The target is an SDR family NAD(P)-dependent oxidoreductase from Mycobacteroides abscessus, possibly only one domain of it. The site comprises two helices and the strand between them, and mixes acidic side chains with hydrophobic patches.

Target sequence: MRVNPSEPRLVVVTGAGSGIGRATAMRFAKRGAHVVVTDLDLDTAIETVDLILAMGRNASAVQLDVTDPAHWADVARYVSIEYGVPDVLVNNAGIALGGPFLKLTPADWDRLL

The binder is an antibody Fv, starting from: VH: EVQLQESGPSLVKPSQTLSLTCSVTGDSVTSVYRSWIRKFPGNKLEYMGYIGKAGYAVYHPSLKSRISITRDTSKNQYYLQLNSVTTEDTATYYCARGGLEYWGQGTSVTVSS VL: DIVLTQSPATLSVTPGDSVSLSCRASQSIYKLLHWYQQKSHESPRLLIKYATELESGIPSRFSGSGSGTDFTLSINSVETEDFGMYFCQQALVDLATFGGGTKLEIK

In silico complex, binder last:
Amino acid sequence: MRVNPSEPRLVVVTGAGSGIGRATAMRFAKRGAHVVVTDLDLDTAIETVDLILAMGRNASAVQLDVTDPAHWADVARYVSIEYGVPDVLVNNAGIALGGPFLKLTPADWDRLL
Amino acid sequence: EVQLQESGPSLVKPSQTLSLTCSVTGDSVTSVYRSWIRKFPGNKLEYMGYIGKAGYAVYHPSLKSRISITRDTSKNQYYLQLNSVTTEDTATYYCARGGLEYWGQGTSVTVSS
Amino acid sequence: DIVLTQSPATLSVTPGDSVSLSCRASQSIYKLLHWYQQKSHESPRLLIKYATELESGIPSRFSGSGSGTDFTLSINSVETEDFGMYFCQQALVDLATFGGGTKLEIK
């Protein structure tokens, strides 16, 4: 059972250490979601977390190379253990933001594991 | 050349607040996130938390109720405050830069009545 | 929390021996593990990043391997300067976790 994407509780954003991914992460945080900020560079993911905390919102940083399925699987497992099944996954790595929100069901998240 | 130096009391009584300073030279305290780590007797390391570039801190959950990490950019320093200490807080305390590539020399703190 | 378990706790060797130190993670952390050396009265020194990447200035007798949950630090032909503590650290997330350490000591 999933919340409406307009009011997500847990969001994972890829490529969120800068640029469009960062802006997307901050927008979800502004709406009250806990945002798992992921980036190939953990340091830039931490910078995005710092900006979200400055807004009085919640986030955490995880290193992720979206091009490596093994890395993806490990991050998905970590997020599931620590936070649960994300309501939204935004796969922003390497392309311009232009699609609708990705909506994950528990079955979709389980397939990533 | 980047250097970090811890300073503060070597002896603190139980129930008091432990306050430590990390002085940074060769680098701005705001250039990267800044960490506090401690090593207990018996050589166990614990990552206590960090302060981000924008000045917001993230803490280990077990310490969150009694820890504070702050900074003073005009002095190029950042600080650890640990409230309500017990003998179990006896440790060597280290400040460290970002991805833990640079560590201070460490300062030994004993909590004893 | 991601728990790192190092074994053995102590390893007694003669200079010239080759040794392996183990670090096991409680959940898979991909290749996101770092190794540190801490000699007596010194601060930790980063040896290996991302399980296998030797830091600049670290002797080539040090090497790292593994991914997922099982990681190994190897020292080929231990030298007297290598005795001390060795720690692993997970780098998957911003709040780091360290292993309990392995003491490498002279036999």

Binder residues carry H: (heavy) or L: (light) and are numbered sequentially along each chain; target residues have no prefix. All structures and outcomes here are computed, and none has been tested experimentally.

The first trial applies H:p.Tyr33His and L:p.Asp94Gln to the starting design. Predicted affinity rises, and the pair becomes the incumbent. H:His33 keeps the tyrosine's contact with Ile46 but leaves Asp43. In CDR-L3, L:Gln94 still touches Ile46 and Ala61, and adds Ser60 and hydrogen bonds to the Ala61 backbone. Removing a negative charge near an acidic helix may help, though neither edit is tested alone.

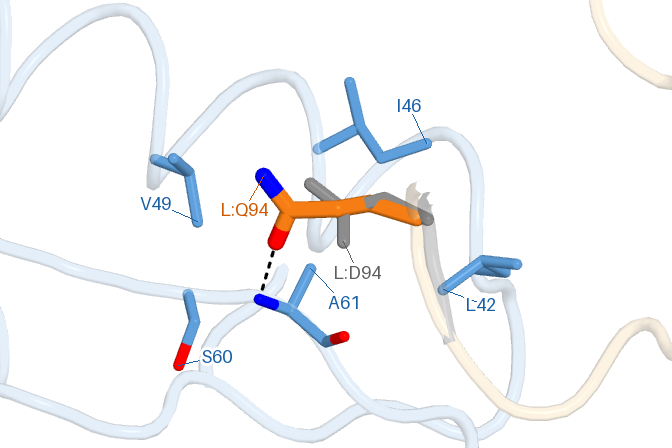
L:p.Asp94Gln beside Ile46, Ser60 and Ala61, with the old side chain gray, the new one orange and target residues blue. These views use one predicted model apiece and draw its polar contacts as dashes; the description keeps to bonds found in a majority of the models.

The second trial combines H:p.Lys53Arg, L:p.Ser28Trp and L:p.Leu92Phe. The modelled interaction gets much weaker. H:Arg53 preserves the salt bridge to Glu47, L:Trp28 trades a hydrogen bond to Asp74 for packing against Asp74 and Arg77, and L:Phe92 adds Val75. L:Ile2 loses Tyr78, so the extra bulk may displace neighbours.

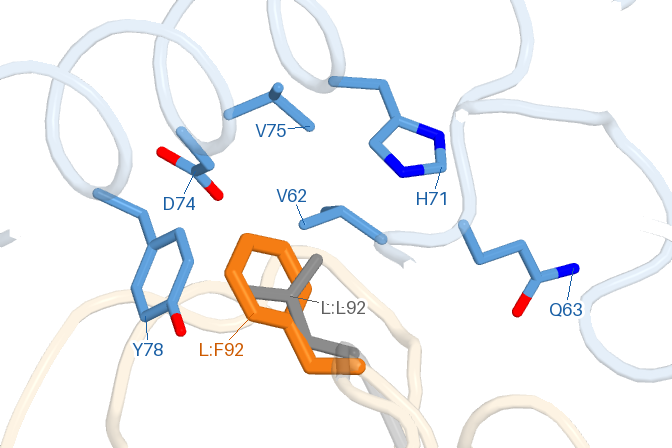
L:p.Leu92Phe among Val62, Val75 and Tyr78.

The third trial makes H:p.Tyr50Leu and L:p.Ser28Gly. The predicted effect is positive, and both are carried forward. H:Leu50 only grazes Ile46, where the tyrosine rested, and L:Gly28 gives up the hydrogen bond to Asp74. These reduced contacts do not explain the gain.

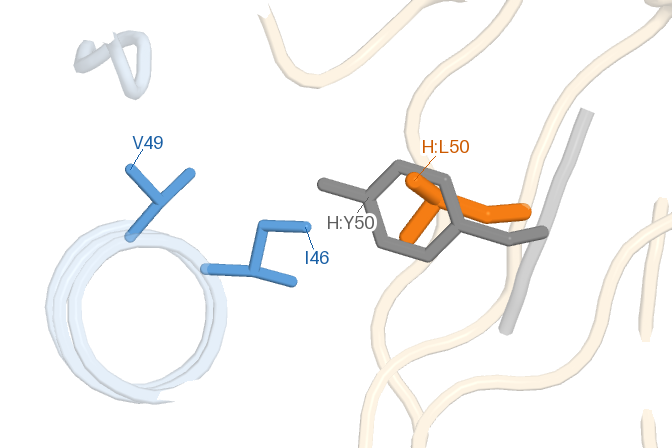
H:p.Tyr50Leu near Ile46 and Val49.

In the fourth trial, L:p.Gly28Ser, L:p.Ala91Ser and L:p.Leu92Phe are predicted to be damaging. L:Ser28 recovers the Asp74 hydrogen bond, while L:Ser91 stays as marginal as the alanine. L:Phe92 gains Asp74 and Val75, but it and L:Val93 both lose Val62, possibly loosening the loop's hold on the strand.

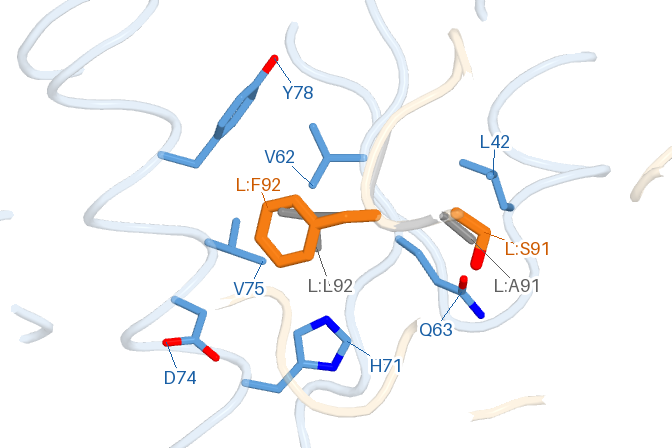
L:p.Leu92Phe and L:p.Ala91Ser with Leu42, Val62, Val75 and Tyr78.

The fifth trial changes CDR-H2 with H:p.Ala54His and H:p.Tyr56Pro. Predicted affinity holds level, so the incumbent stays. H:His54 adds a hydrogen bond to Glu47 and packing against Asp50 and Leu51. H:Pro56 still meets Leu53 and Ala54 but, lacking an amide hydrogen, loses the backbone bond to Asp50. Gain and loss may cancel.

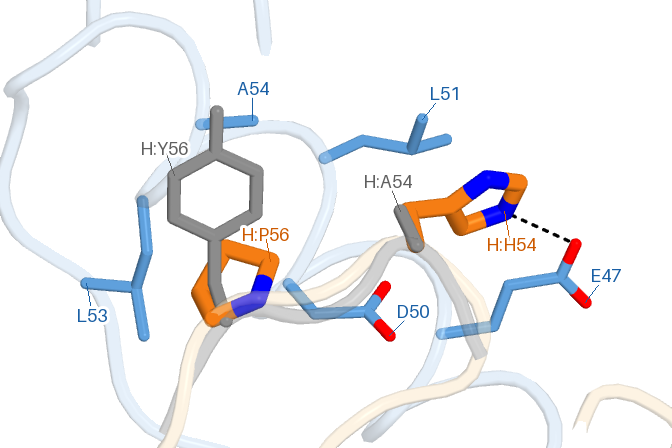
H:p.Tyr56Pro and H:p.Ala54His along Glu47, Asp50, Leu51 and Leu53.

The sixth trial pairs H:p.Tyr56Thr with L:p.Tyr30Asn. This is predicted to be tolerated, without improving on the incumbent. The H:Thr56 hydroxyl adds hydrogen bonding to Asp50. L:Asn30 keeps His71 and the backbone bond to Asp74, but loses the tyrosine's contacts with Asp68 and Ala70. One edit may be paying for the other.

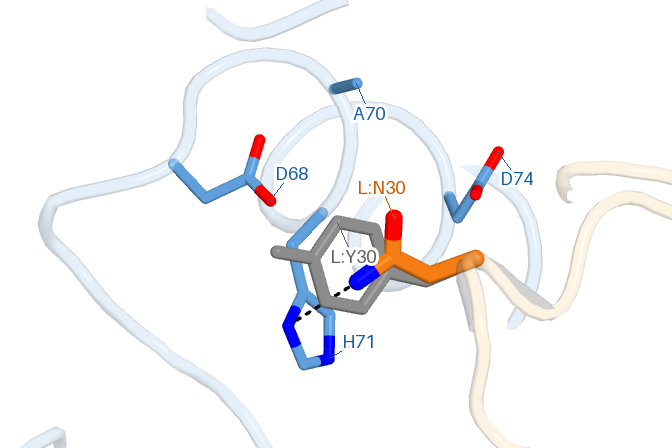
L:p.Tyr30Asn facing Asp68, Ala70, His71 and Asp74.

With H:p.Gly52Ser and L:p.Leu92Phe, the seventh trial sees predicted affinity fall sharply. H:Ser52 makes its own hydrogen bond to Asp50, but the backbone bonds from H:Lys53 and H:Tyr56 to that residue disappear. A side chain here may push the loop away from the carboxylate. L:Phe92 again adds Asp74 and Val75, this time retaining Val62.

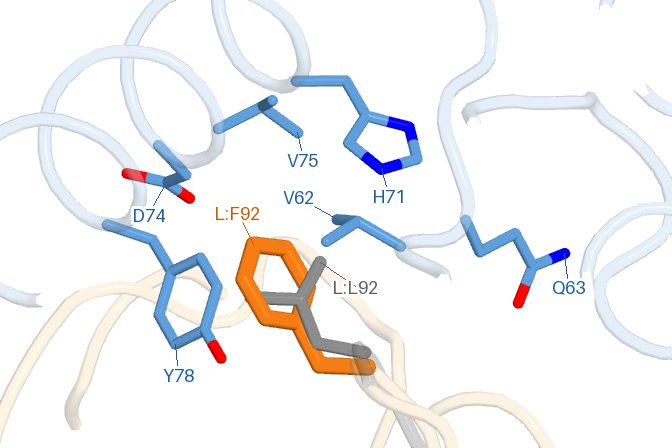
L:p.Leu92Phe with Val62, Asp74, Val75 and Tyr78.

The eighth trial introduces H:p.Gly55Thr, H:p.Tyr56Phe and L:p.Leu32Val. The predicted effect is negative. The edited positions keep their contacts: H:Thr55 brushes Asp50, H:Phe56 sits as the tyrosine did, and L:Val32 touches Gln63. The losses are in CDR-L3, where L:Leu92 leaves Tyr78 and L:Gln94 loses Ser60 and a hydrogen bond to Ala61. The responsible edit is unclear.

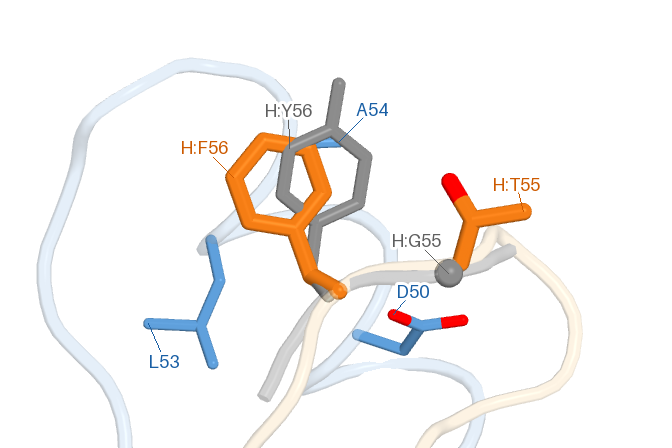
H:p.Tyr56Phe and H:p.Gly55Thr beside Asp50, Leu53 and Ala54.

The ninth trial restores starting residues with H:p.His33Tyr and L:p.Gln94Asp, and adds H:p.Ala54Ile. The modelled interaction is essentially unchanged, and the incumbent remains. H:Tyr33 regains Asp43, and H:Ile54 leans on Asp50 and Leu51, perhaps offsetting the reversions. L:Asp94 loses Ser60 yet keeps the hydrogen bonds to Ala61, so these do not require glutamine.

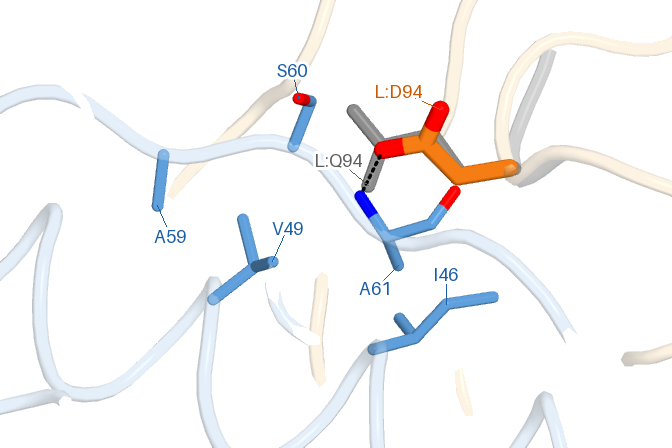
L:p.Gln94Asp near Ile46, Ser60 and Ala61.

The tenth trial, H:p.Val32Asn with L:p.Ala91Phe and L:p.Gln94Tyr, is predicted to be severely damaging. H:Asn32, like the valine, hardly reaches Asp43. Both new rings meet Leu42, and L:Tyr94 keeps Ile46 but abandons Ser60 and Ala61, hydrogen bonds included. Hydrophobic contact seems a poor exchange for pairing with the strand.

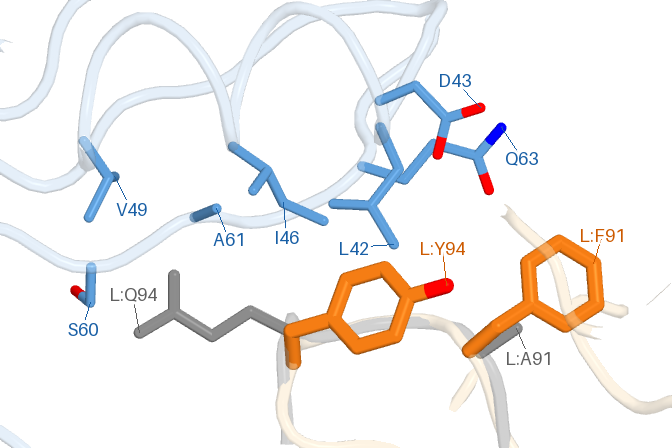
L:p.Gln94Tyr and L:p.Ala91Phe around Leu42, Ile46 and Ala61.

The eleventh trial makes H:p.Tyr56Leu and L:p.Tyr30Lys. Predicted affinity falls steeply. H:Leu56 reproduces the tyrosine's contacts. L:Lys30 forms salt bridges with Asp65 and Asp68 and keeps His71, but loses Ala70 and the backbone bond to Asp74. Salt bridges in competition with water may be worth less than the ring's fit.

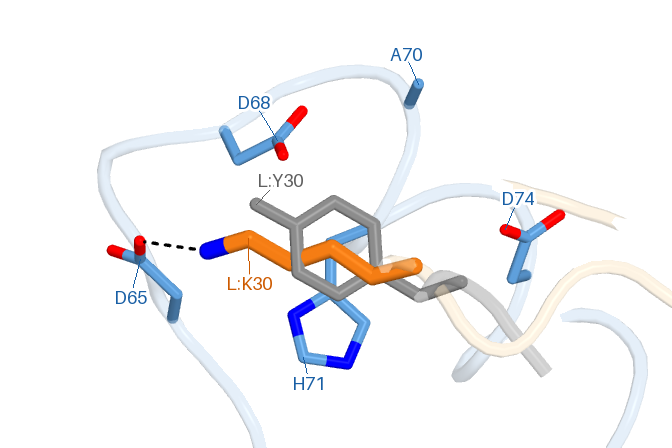
L:p.Tyr30Lys with Asp65, Asp68, His71 and Asp74.

In the twelfth trial, L:p.Gly28Ser, L:p.Leu92Phe and L:p.Gln94Asp make the modelled interaction weaker. L:Ser28 bonds to Asp74 again, L:Phe92 extends to Asp74 and Val75, and L:Asp94 loses Ser60. Every design containing L:Phe92 so far is predicted to be worse, which suggests a poor fit, although it never appears alone.

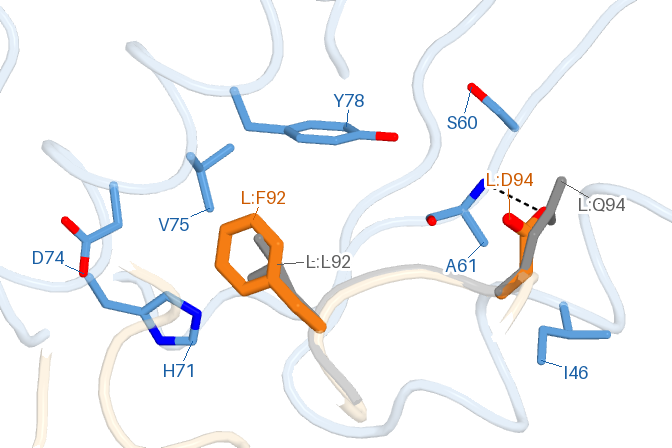
L:p.Leu92Phe and L:p.Gln94Asp with Ser60, Ala61, Val75 and Tyr78.

The thirteenth trial combines H:p.Gly52Leu, L:p.Gly28Ala and L:p.Tyr30Ser. The predicted effect is strongly negative. H:Leu52 presses against Asp50, and H:Tyr56 loses its backbone bond there, as it did with H:Ser52. L:Ala28 touches Asp74, while L:Ser30 gives up Asp68 and Ala70. L:Asn30 loses the same contacts in a tolerated design, so crowding at H:52 is the likelier cause.

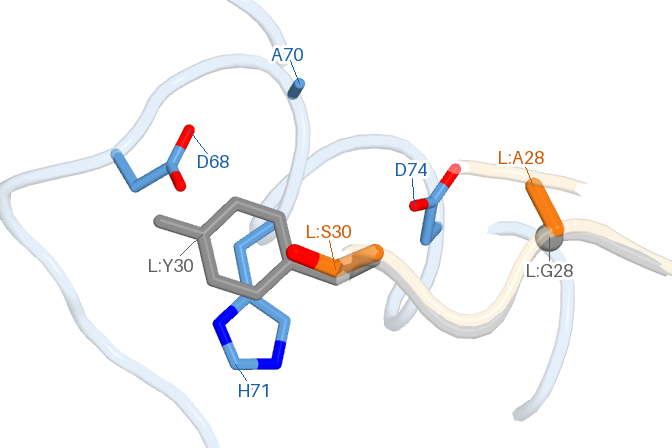
L:p.Tyr30Ser and L:p.Gly28Ala near Asp68, His71 and Asp74.

The fourteenth trial applies L:p.Tyr30Asp and L:p.Leu92Thr. Predicted affinity falls, and the binder shifts on the target. L:Asp30 puts a negative charge next to Asp68 and loses the backbone bond to Asp74. L:Thr92 keeps the backbone pairing with Gln63 but no longer reaches Val62 or Tyr78. Repulsion and lost packing may both contribute.

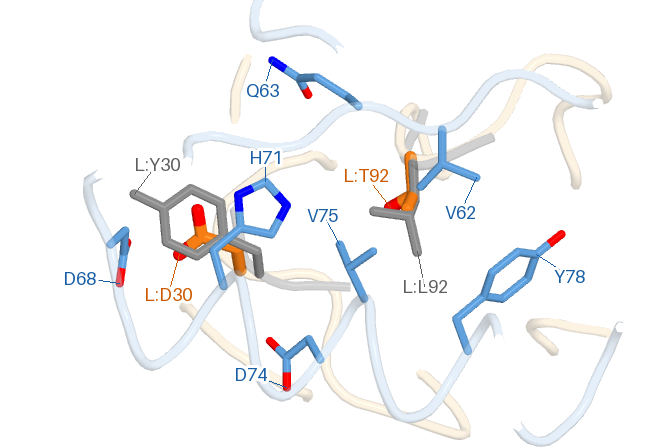
L:p.Leu92Thr and L:p.Tyr30Asp with Val62, Gln63, Asp68 and Tyr78.

The fifteenth trial brings H:p.Tyr56Ser, L:p.Gln27Ile and L:p.Leu32Ile. The set is predicted to be advantageous and becomes the incumbent. H:Ser56 keeps the backbone bond to Asp50 and adds hydrogen bonds to its side chain and to the backbones of Asp50 and Ala54. L:Ile27 extends the glutamine's Tyr78 contact to Arg77 and Ile81, a largely hydrophobic surface that should suit it, and L:Ile32 adds His71 to Gln63. L:Leu92 loses Tyr78, so that contact appears dispensable. The credit cannot be divided among the edits.

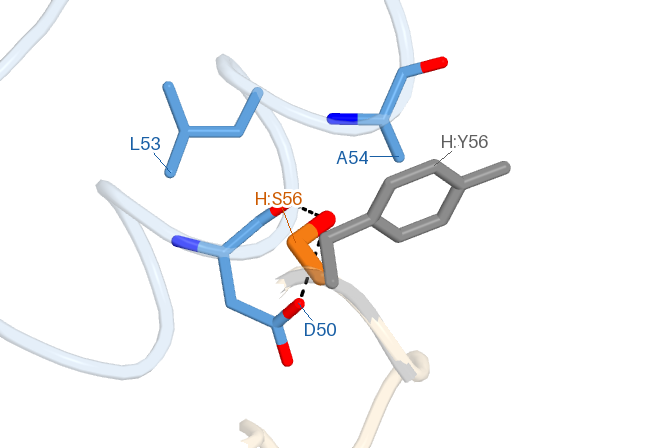
H:p.Tyr56Ser beside Asp50, Leu53 and Ala54.

This design, carrying the edits of the first, third and fifteenth trials, is the best overall. Its interface is modelled with confidence, and its predicted affinity is far above the start's.

Final sequences: VH: EVQLQESGPSLVKPSQTLSLTCSVTGDSVTSVHRSWIRKFPGNKLEYMGLIGKAGSAVYHPSLKSRISITRDTSKNQYYLQLNSVTTEDTATYYCARGGLEYWGQGTSVTVSS VL: DIVLTQSPATLSVTPGDSVSLSCRASIGIYKILHWYQQKSHESPRLLIKYATELESGIPSRFSGSGSGTDFTLSINSVETEDFGMYFCQQALVQLATFGGGTKLEIK

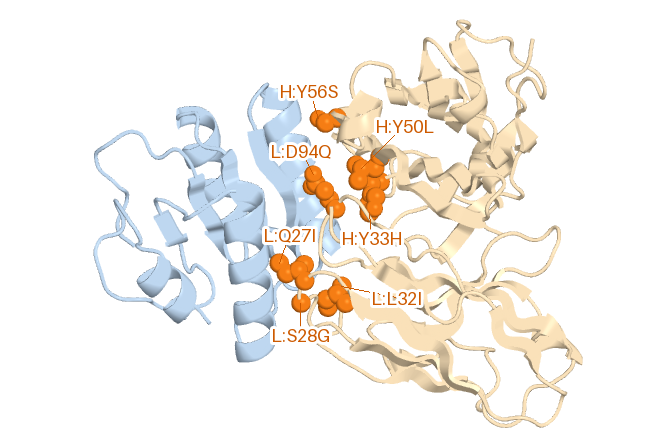
The final complex, with the target pale blue, the binder pale orange and side chains that differ from the start as orange spheres.

The predictions favor a binder that surrounds Asp50 with hydrogen bonds from the CDR-H2 backbone, with glycine at H:52, a small hydroxyl side chain at H:56 and H:Lys53 paired with Glu47. They favor CDR-L3 lying along the strand, its backbone bonded to Ala61 and Gln63, with aliphatic L:Leu92 and L:Val93 over Val62. Ile46 is covered by L:Gln94 and H:His33. On the other helix, the preferred design has L:Tyr30 across Asp68, Ala70 and His71, glycine at L:28, and isoleucines at L:27 and L:32 against Tyr78 and His71 respectively.

The predictions disfavor side chains at H:52, aromatic rings at L:91, L:92 and L:94, and either charge at L:30. Because every trial combines edits, these preferences are inferences, best supported where a pattern repeats, as at H:52 and L:92.